The target is the bacterial small ribosomal subunit protein uS8.

Target sequence: MDPVADMLVTIKNGYMAKKAQVIIPYSKFKFEIAKILEKEQFIGKVTKKDSRLPAGKAKIEVELLYDKQKPKISEIKRVSKLGLRVYTKGKNIKGIKGGKGIIIISTPKGVMTGSQAKAKNLGGEVICQVW

Starting minibinder sequence: MSEIFTEEEEKLLDQFKEIVDYLKKNKPTKESVKEFEELKFKLMDKIYSHDNPELKIKKWDAIMSVQNKLN

A model of the two together, with the target as the first chain:
């Protein structure tokens, strides 16, 4: 299982267990994805925590958000890497069915939402869907 | 794909090219898919970690060009 999928499962499982926070091994790519989720209010504060131990590894601390005890995320779906759908331009990006979710995509200019990529006329590779 | 990548990144890109060629020619296995995913993640993590915007664009495009051979 790829490290991005691992992170998304950790967040999903944290919500199912009604946790206040989850901890994820740090990487810049994962951190950028988590920052989008934070900005879109699907999760709370996302913090990089460096290890105080010389050989220790940095972590991402992710606060989970609830609205009247209901998780802010209903579902996260990792898009298949071998599916290889690269949006050629932002105008071809479709929203999640029901219109309430977001698509997070990797672009040459960074990780962003499908709406942001569409506004910038950027194509990219879909990372995940969240609603 | 040539002189814009660091030596470490170039080695990862070469390994990525090899696994993409394998997947183009062979039925995916659990092991080959895992190798593809790990190499892809390492490359993406490196280009987002520290590159200036112009190099990031070139590196992103190079990685996707290799991957798109699977289509």
């Amino acid at each position: 299982m790829d490290p991005v999928a691992d992170m998304l499962v950790t967040i999903k499982n944290g919500y199912m267990a009604k946790k206040a926070q989850v901890i994820i091994p740090y990487s810049k790519f994962k951190f950028e994805i988590a920052k989008i989720l934070e900005k879109e209010q699907f999760i709370g504060k996302v913090t990089k925590k460096d290890s105080r131990l010389p050989a220790g590894k940095a972590k991402i601390e992710v606060e989970l958000l609830y609205d009247k005890q209901k998780p802010k995320i209903s579902e996260i779906k990792r898009v298949s890497k071998l599916g290889l759908r690269v949006y050629t331009k932002g105008k071809n990006i479709k929203g999640i069915k029901g219109g309430k979710g977001i698509i997070i995509i990797s672009t040459p200019k960074g990780v962003m939402t499908g709406s942001q990529a569409k506004a910038k006329n950027l194509g990219g590779e879909v990372i995940c869907q969240v609603w | 794909m040539s002189e814009i990548f660091t030596e470490e990144e170039e080695k990862l890109l070469d390994q990525f090219k090899e696994i993409v060629d394998y997947l183009k020619k062979n039925k995916p296995t659990k092991e080959s898919v895992k190798e593809f995913e790990e190499l892809k993640f390492k490359l993406m993590d490196k280009i987002y970690s520290h590159d200036n915007p112009e190099l990031k664009i070139k590196k992103w495009d190079a990685i996707m060009s290799v991957q798109n051979k699977l289509n």

All structures and effects described here come from calculation, and none has been measured experimentally.

The first variant carries Glu38Ile in helix 2 of the binder, where the glutamate makes no lasting contact with the target. The predicted effect is positive, and this variant becomes the template. Ile38 only grazes the target's Met1. A nonpolar side chain may suit that methionine better than a charged one, although so light a contact explains little.

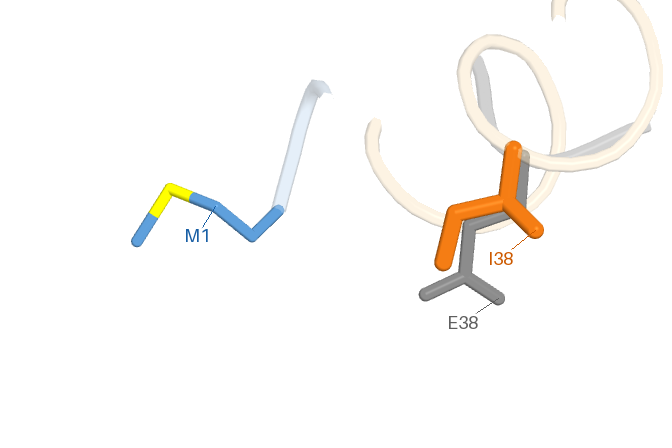
Glu38Ile is shown beside target Met1, with the old side chain in gray, the new one in orange and the target in blue. Throughout, dashed lines are the polar contacts of just the one model drawn; a bond that most other predictions lack is treated as absent in the text.

Glu37Phe replaces a helix 2 glutamate that rests against the target's Lys81 and lies near the like charge of its Asp2. Predicted binding is essentially unchanged, and the template is kept. Phe37 meets target Asp2, Ser80 and Lys81, while binder contacts are gained near target Leu84 and lost at Ser27 and Lys109. These changes may cancel out.

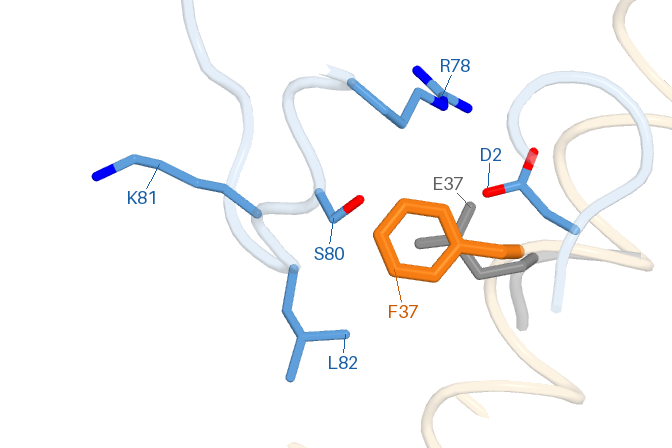
Glu37Phe is shown with target Asp2, Arg78, Ser80, Lys81 and Leu82.

In helix 3, Asp61Phe alters a residue that just reaches the target's Pro108. The calculation is indifferent, and the substitution is not adopted. The new ring lies against the proline, usually an agreeable pairing, but binder Asp45 loses its packing with target Ser27 and no net advantage emerges.

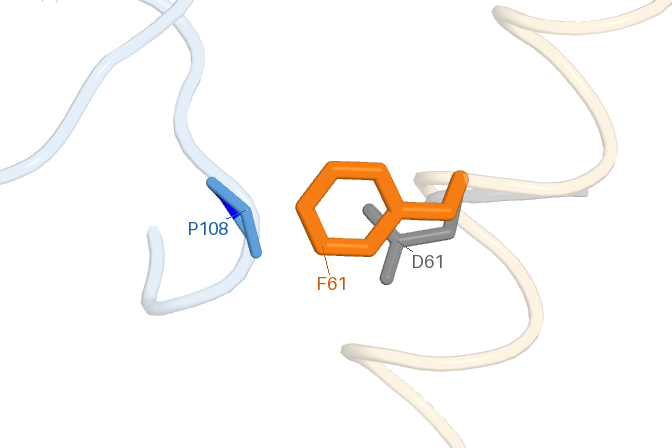
Asp61Phe is shown beside target Pro108.

Trp60Gln changes a helix 3 tryptophan that lies across target Ser106, Thr107, Pro108 and Gly124, with hydrogen bonds to Ser106 and the Thr107 backbone. The substitution is expected to reduce affinity sharply. No reliable binding arrangement is found for the variant. Glutamine can form hydrogen bonds, but probably cannot replace the broad, rigid face of an aromatic ring.

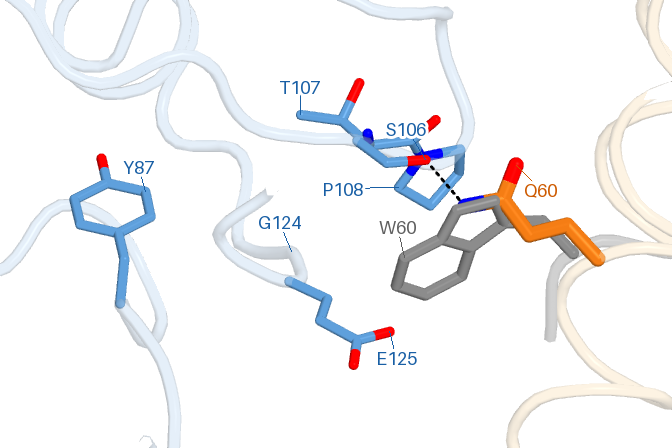
Trp60Gln is shown with target Ser106, Thr107, Pro108, Gly124 and Glu125.

Ile57Met lies one helical turn away, where the isoleucine leans on the target's Pro108 and Lys109. The predicted effect is neutral, so the template stands. Met57 keeps the proline contact and gives up the lysine, which suggests that the latter contributes little.

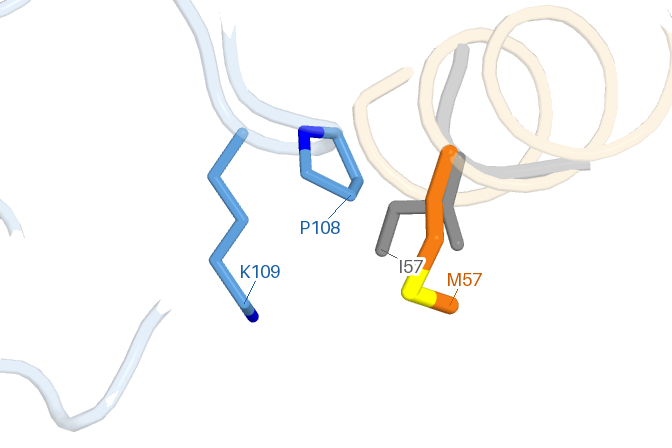
Ile57Met is shown with target Pro108 and Lys109.

Asp45Ala removes a helix 2 carboxylate that hydrogen-bonds to target Ser27 and to the backbone of Lys28 and Phe29, while also fitting against Ser27 and Phe29. The calculation strongly disfavors it. Ala45 retains only a faint contact with Phe29. Backbone NH groups at the start of a helix are natural partners for aspartate, and a methyl group presumably leaves them unsatisfied.

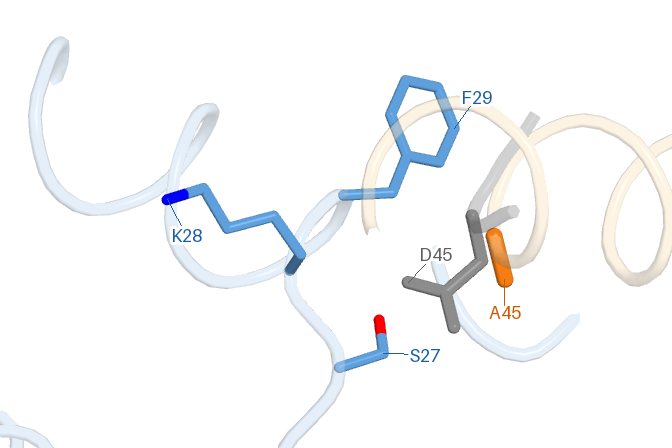
Asp45Ala is shown with target Ser27, Lys28 and Phe29.

Lys56Phe affects a helix 3 lysine in only marginal contact with the target's Pro108. It is predicted to diminish binding severely, and the complex can no longer be modelled with confidence. The lysine's sparse contacts do not explain this. A bulky, rigid ring may simply not fit where a flexible chain does.

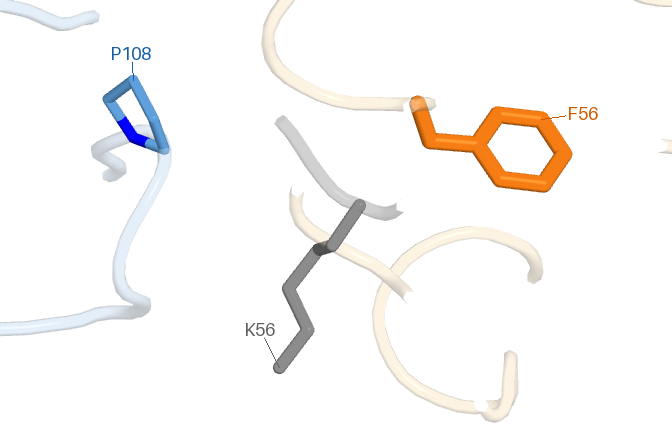
Lys56Phe is shown beside target Pro108.

Tyr48Trp enlarges a helix 2 residue that nestles against target Phe29, Gly110 and Val111 and hydrogen-bonds to Ser106 and the Thr107 backbone. The predicted effect is strongly negative. Trp48 still reaches Phe29 and Gly110, but loses Val111 and the hydrogen bonds, and binder Trp60 also loses its bond to Thr107. The site appears to need the shape and hydroxyl of tyrosine, beyond aromatic character alone.

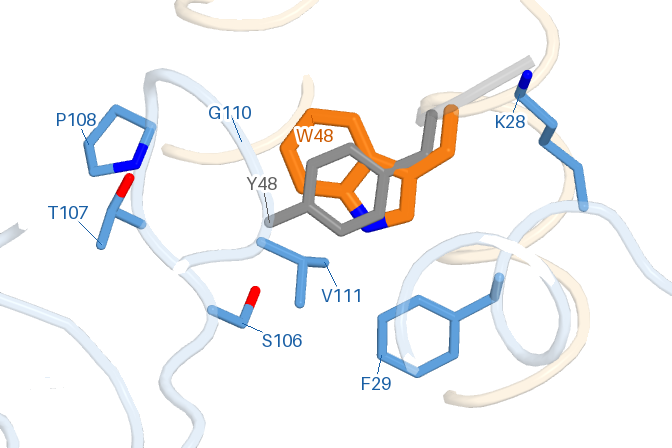
Tyr48Trp is shown with target Phe29, Ser106, Thr107, Gly110 and Val111.

Gln67Phe replaces a helix 3 glutamine that touches the target's Arg85 and hydrogen-bonds to its Glu125. This variant is expected to reduce affinity. Phe67 settles against target Leu84 instead, and binder Trp60 loses its bond to the Thr107 backbone. The new hydrophobic contact, even with small gains elsewhere, seems a poor exchange for these polar interactions.

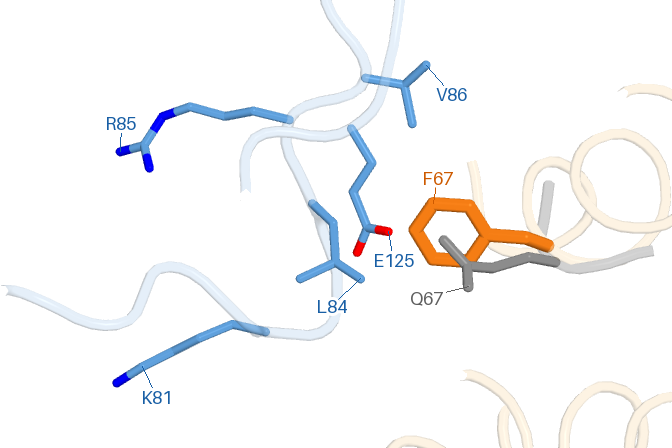
Gln67Phe is shown with target Leu84, Arg85 and Glu125.

Near the end of helix 3, Leu70Ile modifies a residue that brushes the target's Leu82. Predicted affinity stays about the same, and the template is retained. Ile70 skims target Leu82 and Arg85, so side-chain branching probably matters little at this loosely engaged edge.

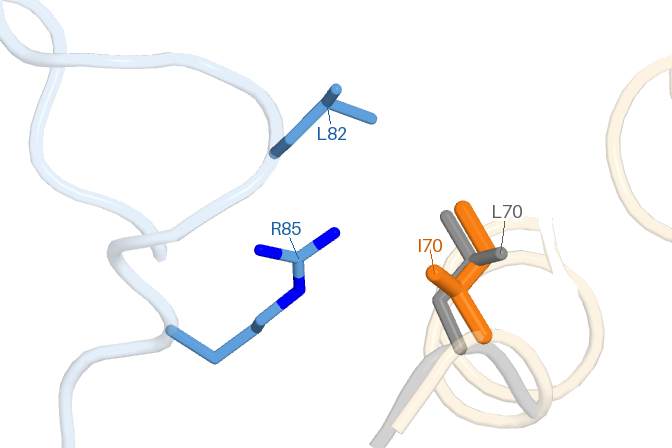
Leu70Ile is shown with target Leu82 and Arg85.

The next variant combines Glu37Tyr, Tyr48Ser and Trp60Ser. In the template, Glu37 sits by target Asp2 and Lys81, while Tyr48 and Trp60 together cover the target from Ser106 to Val111. The combination is heavily disfavored by the calculation and yields no dependable model of the complex. Removing both aromatic rings is the likely cause, though the three effects cannot be separated here.

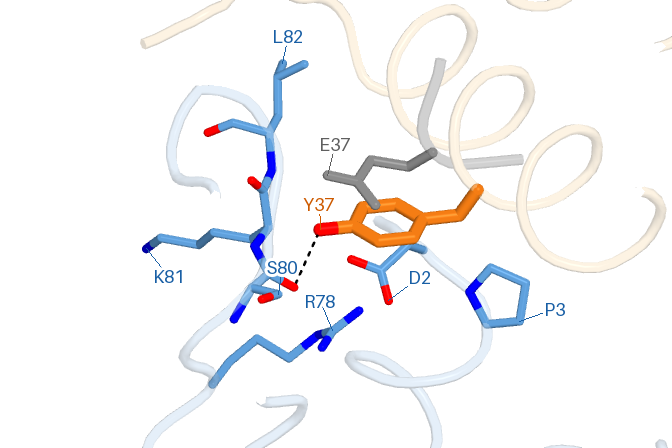
Glu37Tyr, one of this variant's substitutions, is shown with target Asp2, Ser80, Lys81 and Leu82.

Tyr48Arg puts a long, charged side chain in place of the tyrosine that links target Phe29 with Ser106 and Thr107. A large drop in affinity is predicted. Arg48 lies along target Lys28, Phe29 and Glu32 and forms a salt bridge with Glu32, abandoning Ser106, Thr107, Gly110 and Val111. That ion pair apparently cannot make up for the tyrosine's close fit.

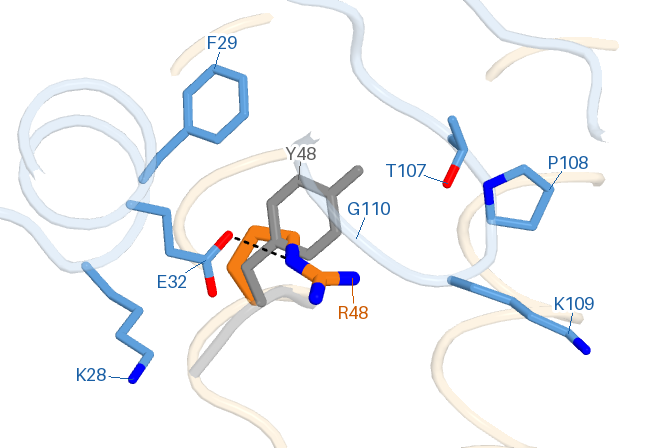
Tyr48Arg is shown with target Lys28, Phe29, Glu32, Thr107 and Gly110.

Lys34Leu, Ile57Ala and Asp61Phe are introduced together. Lys34, in helix 2, contacts the target's Met1; Ile57 contacts its Pro108 and Lys109; and Asp61 skirts Pro108. The variant is predicted to boost binding and becomes the template. Leu34 keeps the contact with Met1, while Ala57 and Phe61 both meet Pro108. Leucine may suit the methionine, and alanine may leave room for the phenyl ring. Asp61Phe was neutral alone, however, and no single substitution can be credited.

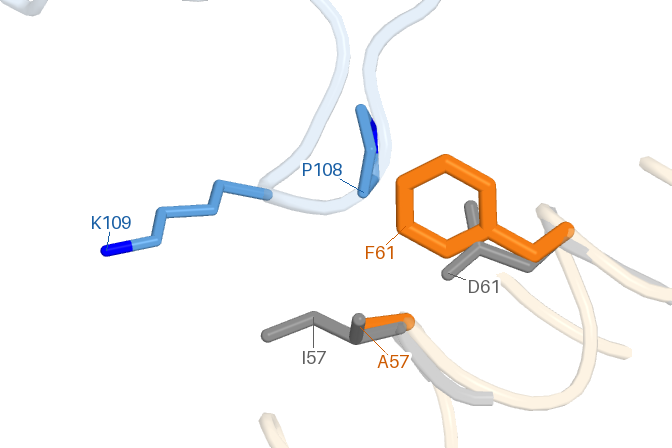
Ile57Ala and Asp61Phe are shown with target Pro108 and Lys109.

Leu34Tyr, Ser49Asn and Leu70Arg change residues that respectively touch target Met1, touch Lys28, and lightly brush Leu82 and Gly83. Their joint predicted effect is negative. Tyr34 and Asn49 keep the same partners, and binder Ile38 gains a contact with target Pro3, but Arg70 finds no stable partner. A positive charge near the target's Arg85 may be unwelcome, although the cause is not isolated.

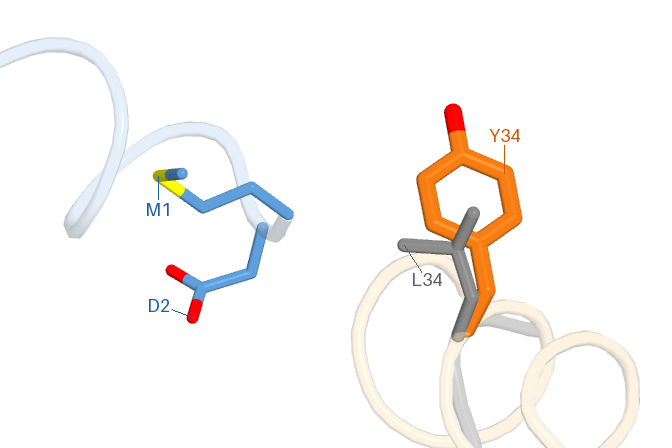
Leu34Tyr, one of this variant's substitutions, is shown with target Met1 and Asp2.

Trp60Ser, now tested alone, shortens the side chain that spans target Ser106 to Pro108 and Gly124. It is predicted to diminish binding greatly. Ser60 touches only Pro108, and binder Tyr48 trades its hydrogen bonds to Ser106 and Thr107 for contacts with target Lys28, Glu32 and the Val111 backbone. The ring at position 60 thus seems both to cover the target and to hold its neighbor in place.

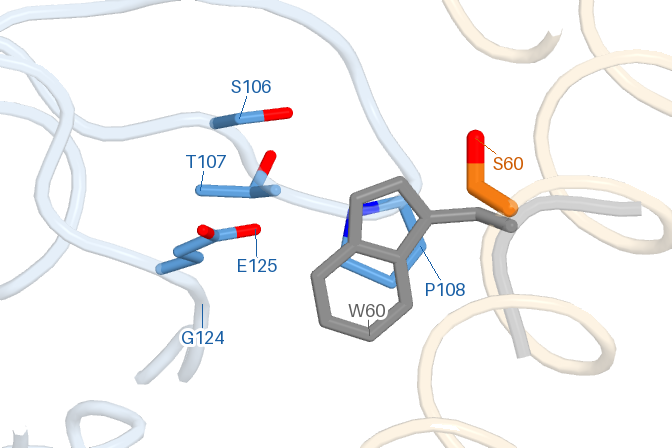
Trp60Ser is shown with target Ser106, Thr107, Pro108, Gly124 and Glu125.

Lys56Met exchanges a lysine at the fringe of target Pro108 and Lys109 for an uncharged chain of similar length. The calculation shows no real preference, and the lysine stays. Met56 rests against Lys109. The charge therefore looks dispensable, and the earlier result with phenylalanine more plausibly reflects shape.

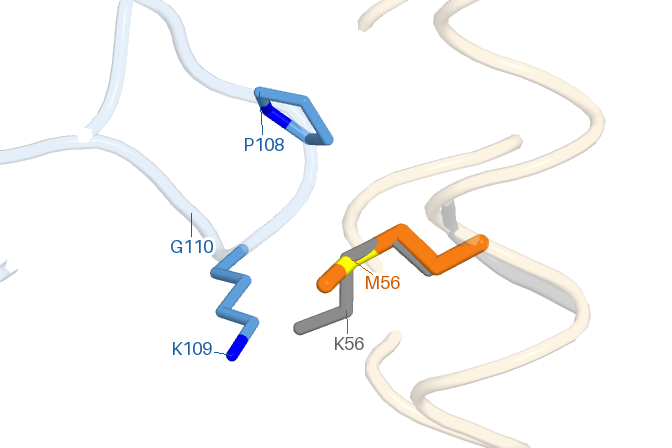
Lys56Met is shown with target Pro108, Lys109 and Gly110.

Another variant joins Glu37His, Asp45Ser and Asn71Asp. Glu37 lies against the target's Asp2, Asp45 hydrogen-bonds to its Ser27 and the Lys28 and Phe29 backbone, and the C-terminal Asn71 glances off its Gly83 and Leu84. The set is expected to reduce affinity. His37 contacts target Asp2 and Ser80, and Asp71 forms a salt bridge with target Arg85, which also bonds to binder Asn68. Ser45 preserves the backbone bonds but loses Ser27 and the packing with Phe29. That loss may outweigh the gains, though the substitutions are not tested separately.

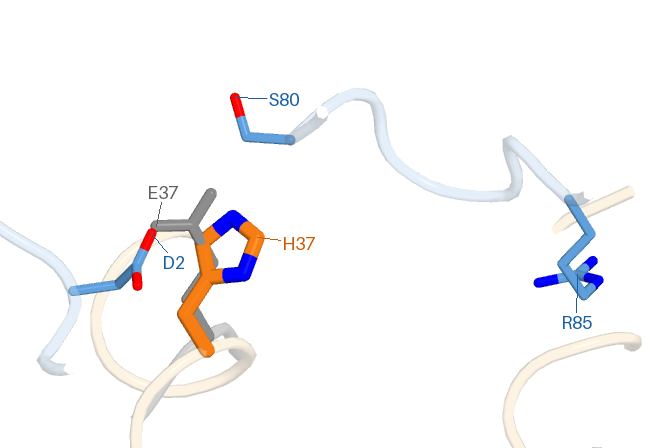
Glu37His, one of this variant's substitutions, is shown with target Asp2, Ser80 and Arg85.

Trp60Tyr places a different aromatic residue where tryptophan covers target Ser106, Thr107, Pro108 and Gly124. Predicted binding holds steady, and the template keeps tryptophan. Tyr60 still lies over Ser106 to Pro108 and hydrogen-bonds to the backbone of target Ser106 and Glu125, while binder Tyr48 touches Ser106 without bonding to it. Set beside glutamine and serine, this suggests that a ring with a polar group is what the site requires.

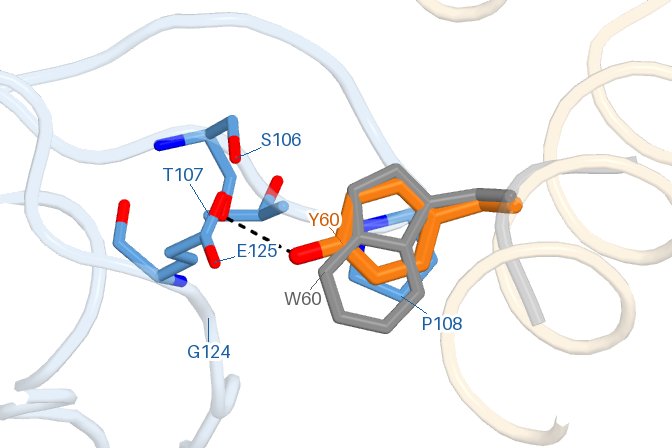
Trp60Tyr is shown with target Ser106, Thr107, Pro108, Gly124 and Glu125.

His50Thr falls in the binder's loop between helices 2 and 3, where the histidine has no persistent target contact. The substitution is expected to enhance affinity and is adopted. Thr50 also stays clear of the target, so contacts offer no explanation. An indirect effect on the loop's conformation is possible.

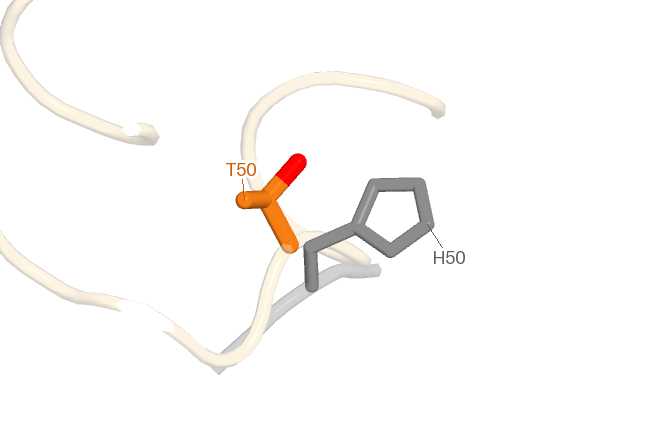
His50Thr is shown with no target residue near enough to be drawn.

This last template is the best design overall, carrying Lys34Leu, Glu38Ile, His50Thr, Ile57Ala and Asp61Phe. The calculation favors it far above the starting binder and models its interface with confidence.

Final sequence: MSEIFTEEEEKLLDQFKEIVDYLKKNKPTKESVLEFEILKFKLMDKIYSTDNPELKAKKWFAIMSVQNKLN

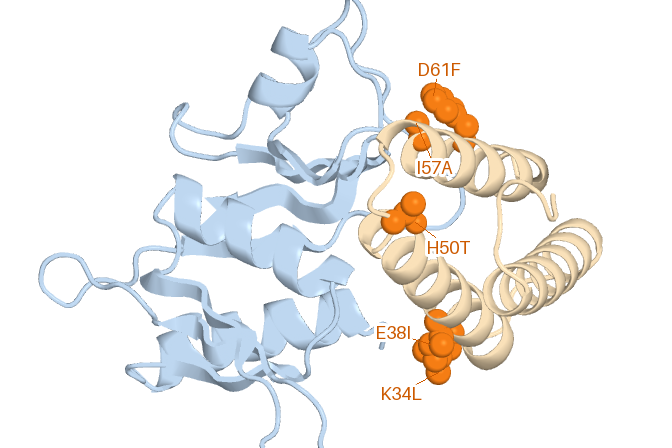
The final complex is shown with the target in pale blue, the binder in pale orange and the substituted side chains as orange spheres.

The predictions favor a binder that preserves three central residues. Asp45 supplies a carboxylate for target Ser27 and the backbone of Lys28 and Phe29. Tyr48 fits among target Phe29, Gly110 and Val111 while bonding to Ser106 and Thr107. Position 60 needs an aromatic ring with a polar group, tryptophan or tyrosine, over target Ser106 to Pro108. Beside these, the polar Gln67 is preferred to phenylalanine as a partner for target Glu125. Binder Phe41 and Met44 against target Phe29, Val33 and Phe36 against Leu82, and Lys40 and Met64 at Glu125 also take part in the modelled interface, but their preferences are untested.

The predicted gains come at the margins: Ile38, Thr50 in the loop, and the combination of Leu34 by target Met1 with Ala57 and Phe61 by target Pro108. The calculations argue against alanine at binder position 45, tryptophan or arginine at 48, nonaromatic polar residues at 60 and a rigid ring at 56. In the variants that add a salt bridge while giving up central hydrogen bonds, the predicted balance is unfavorable.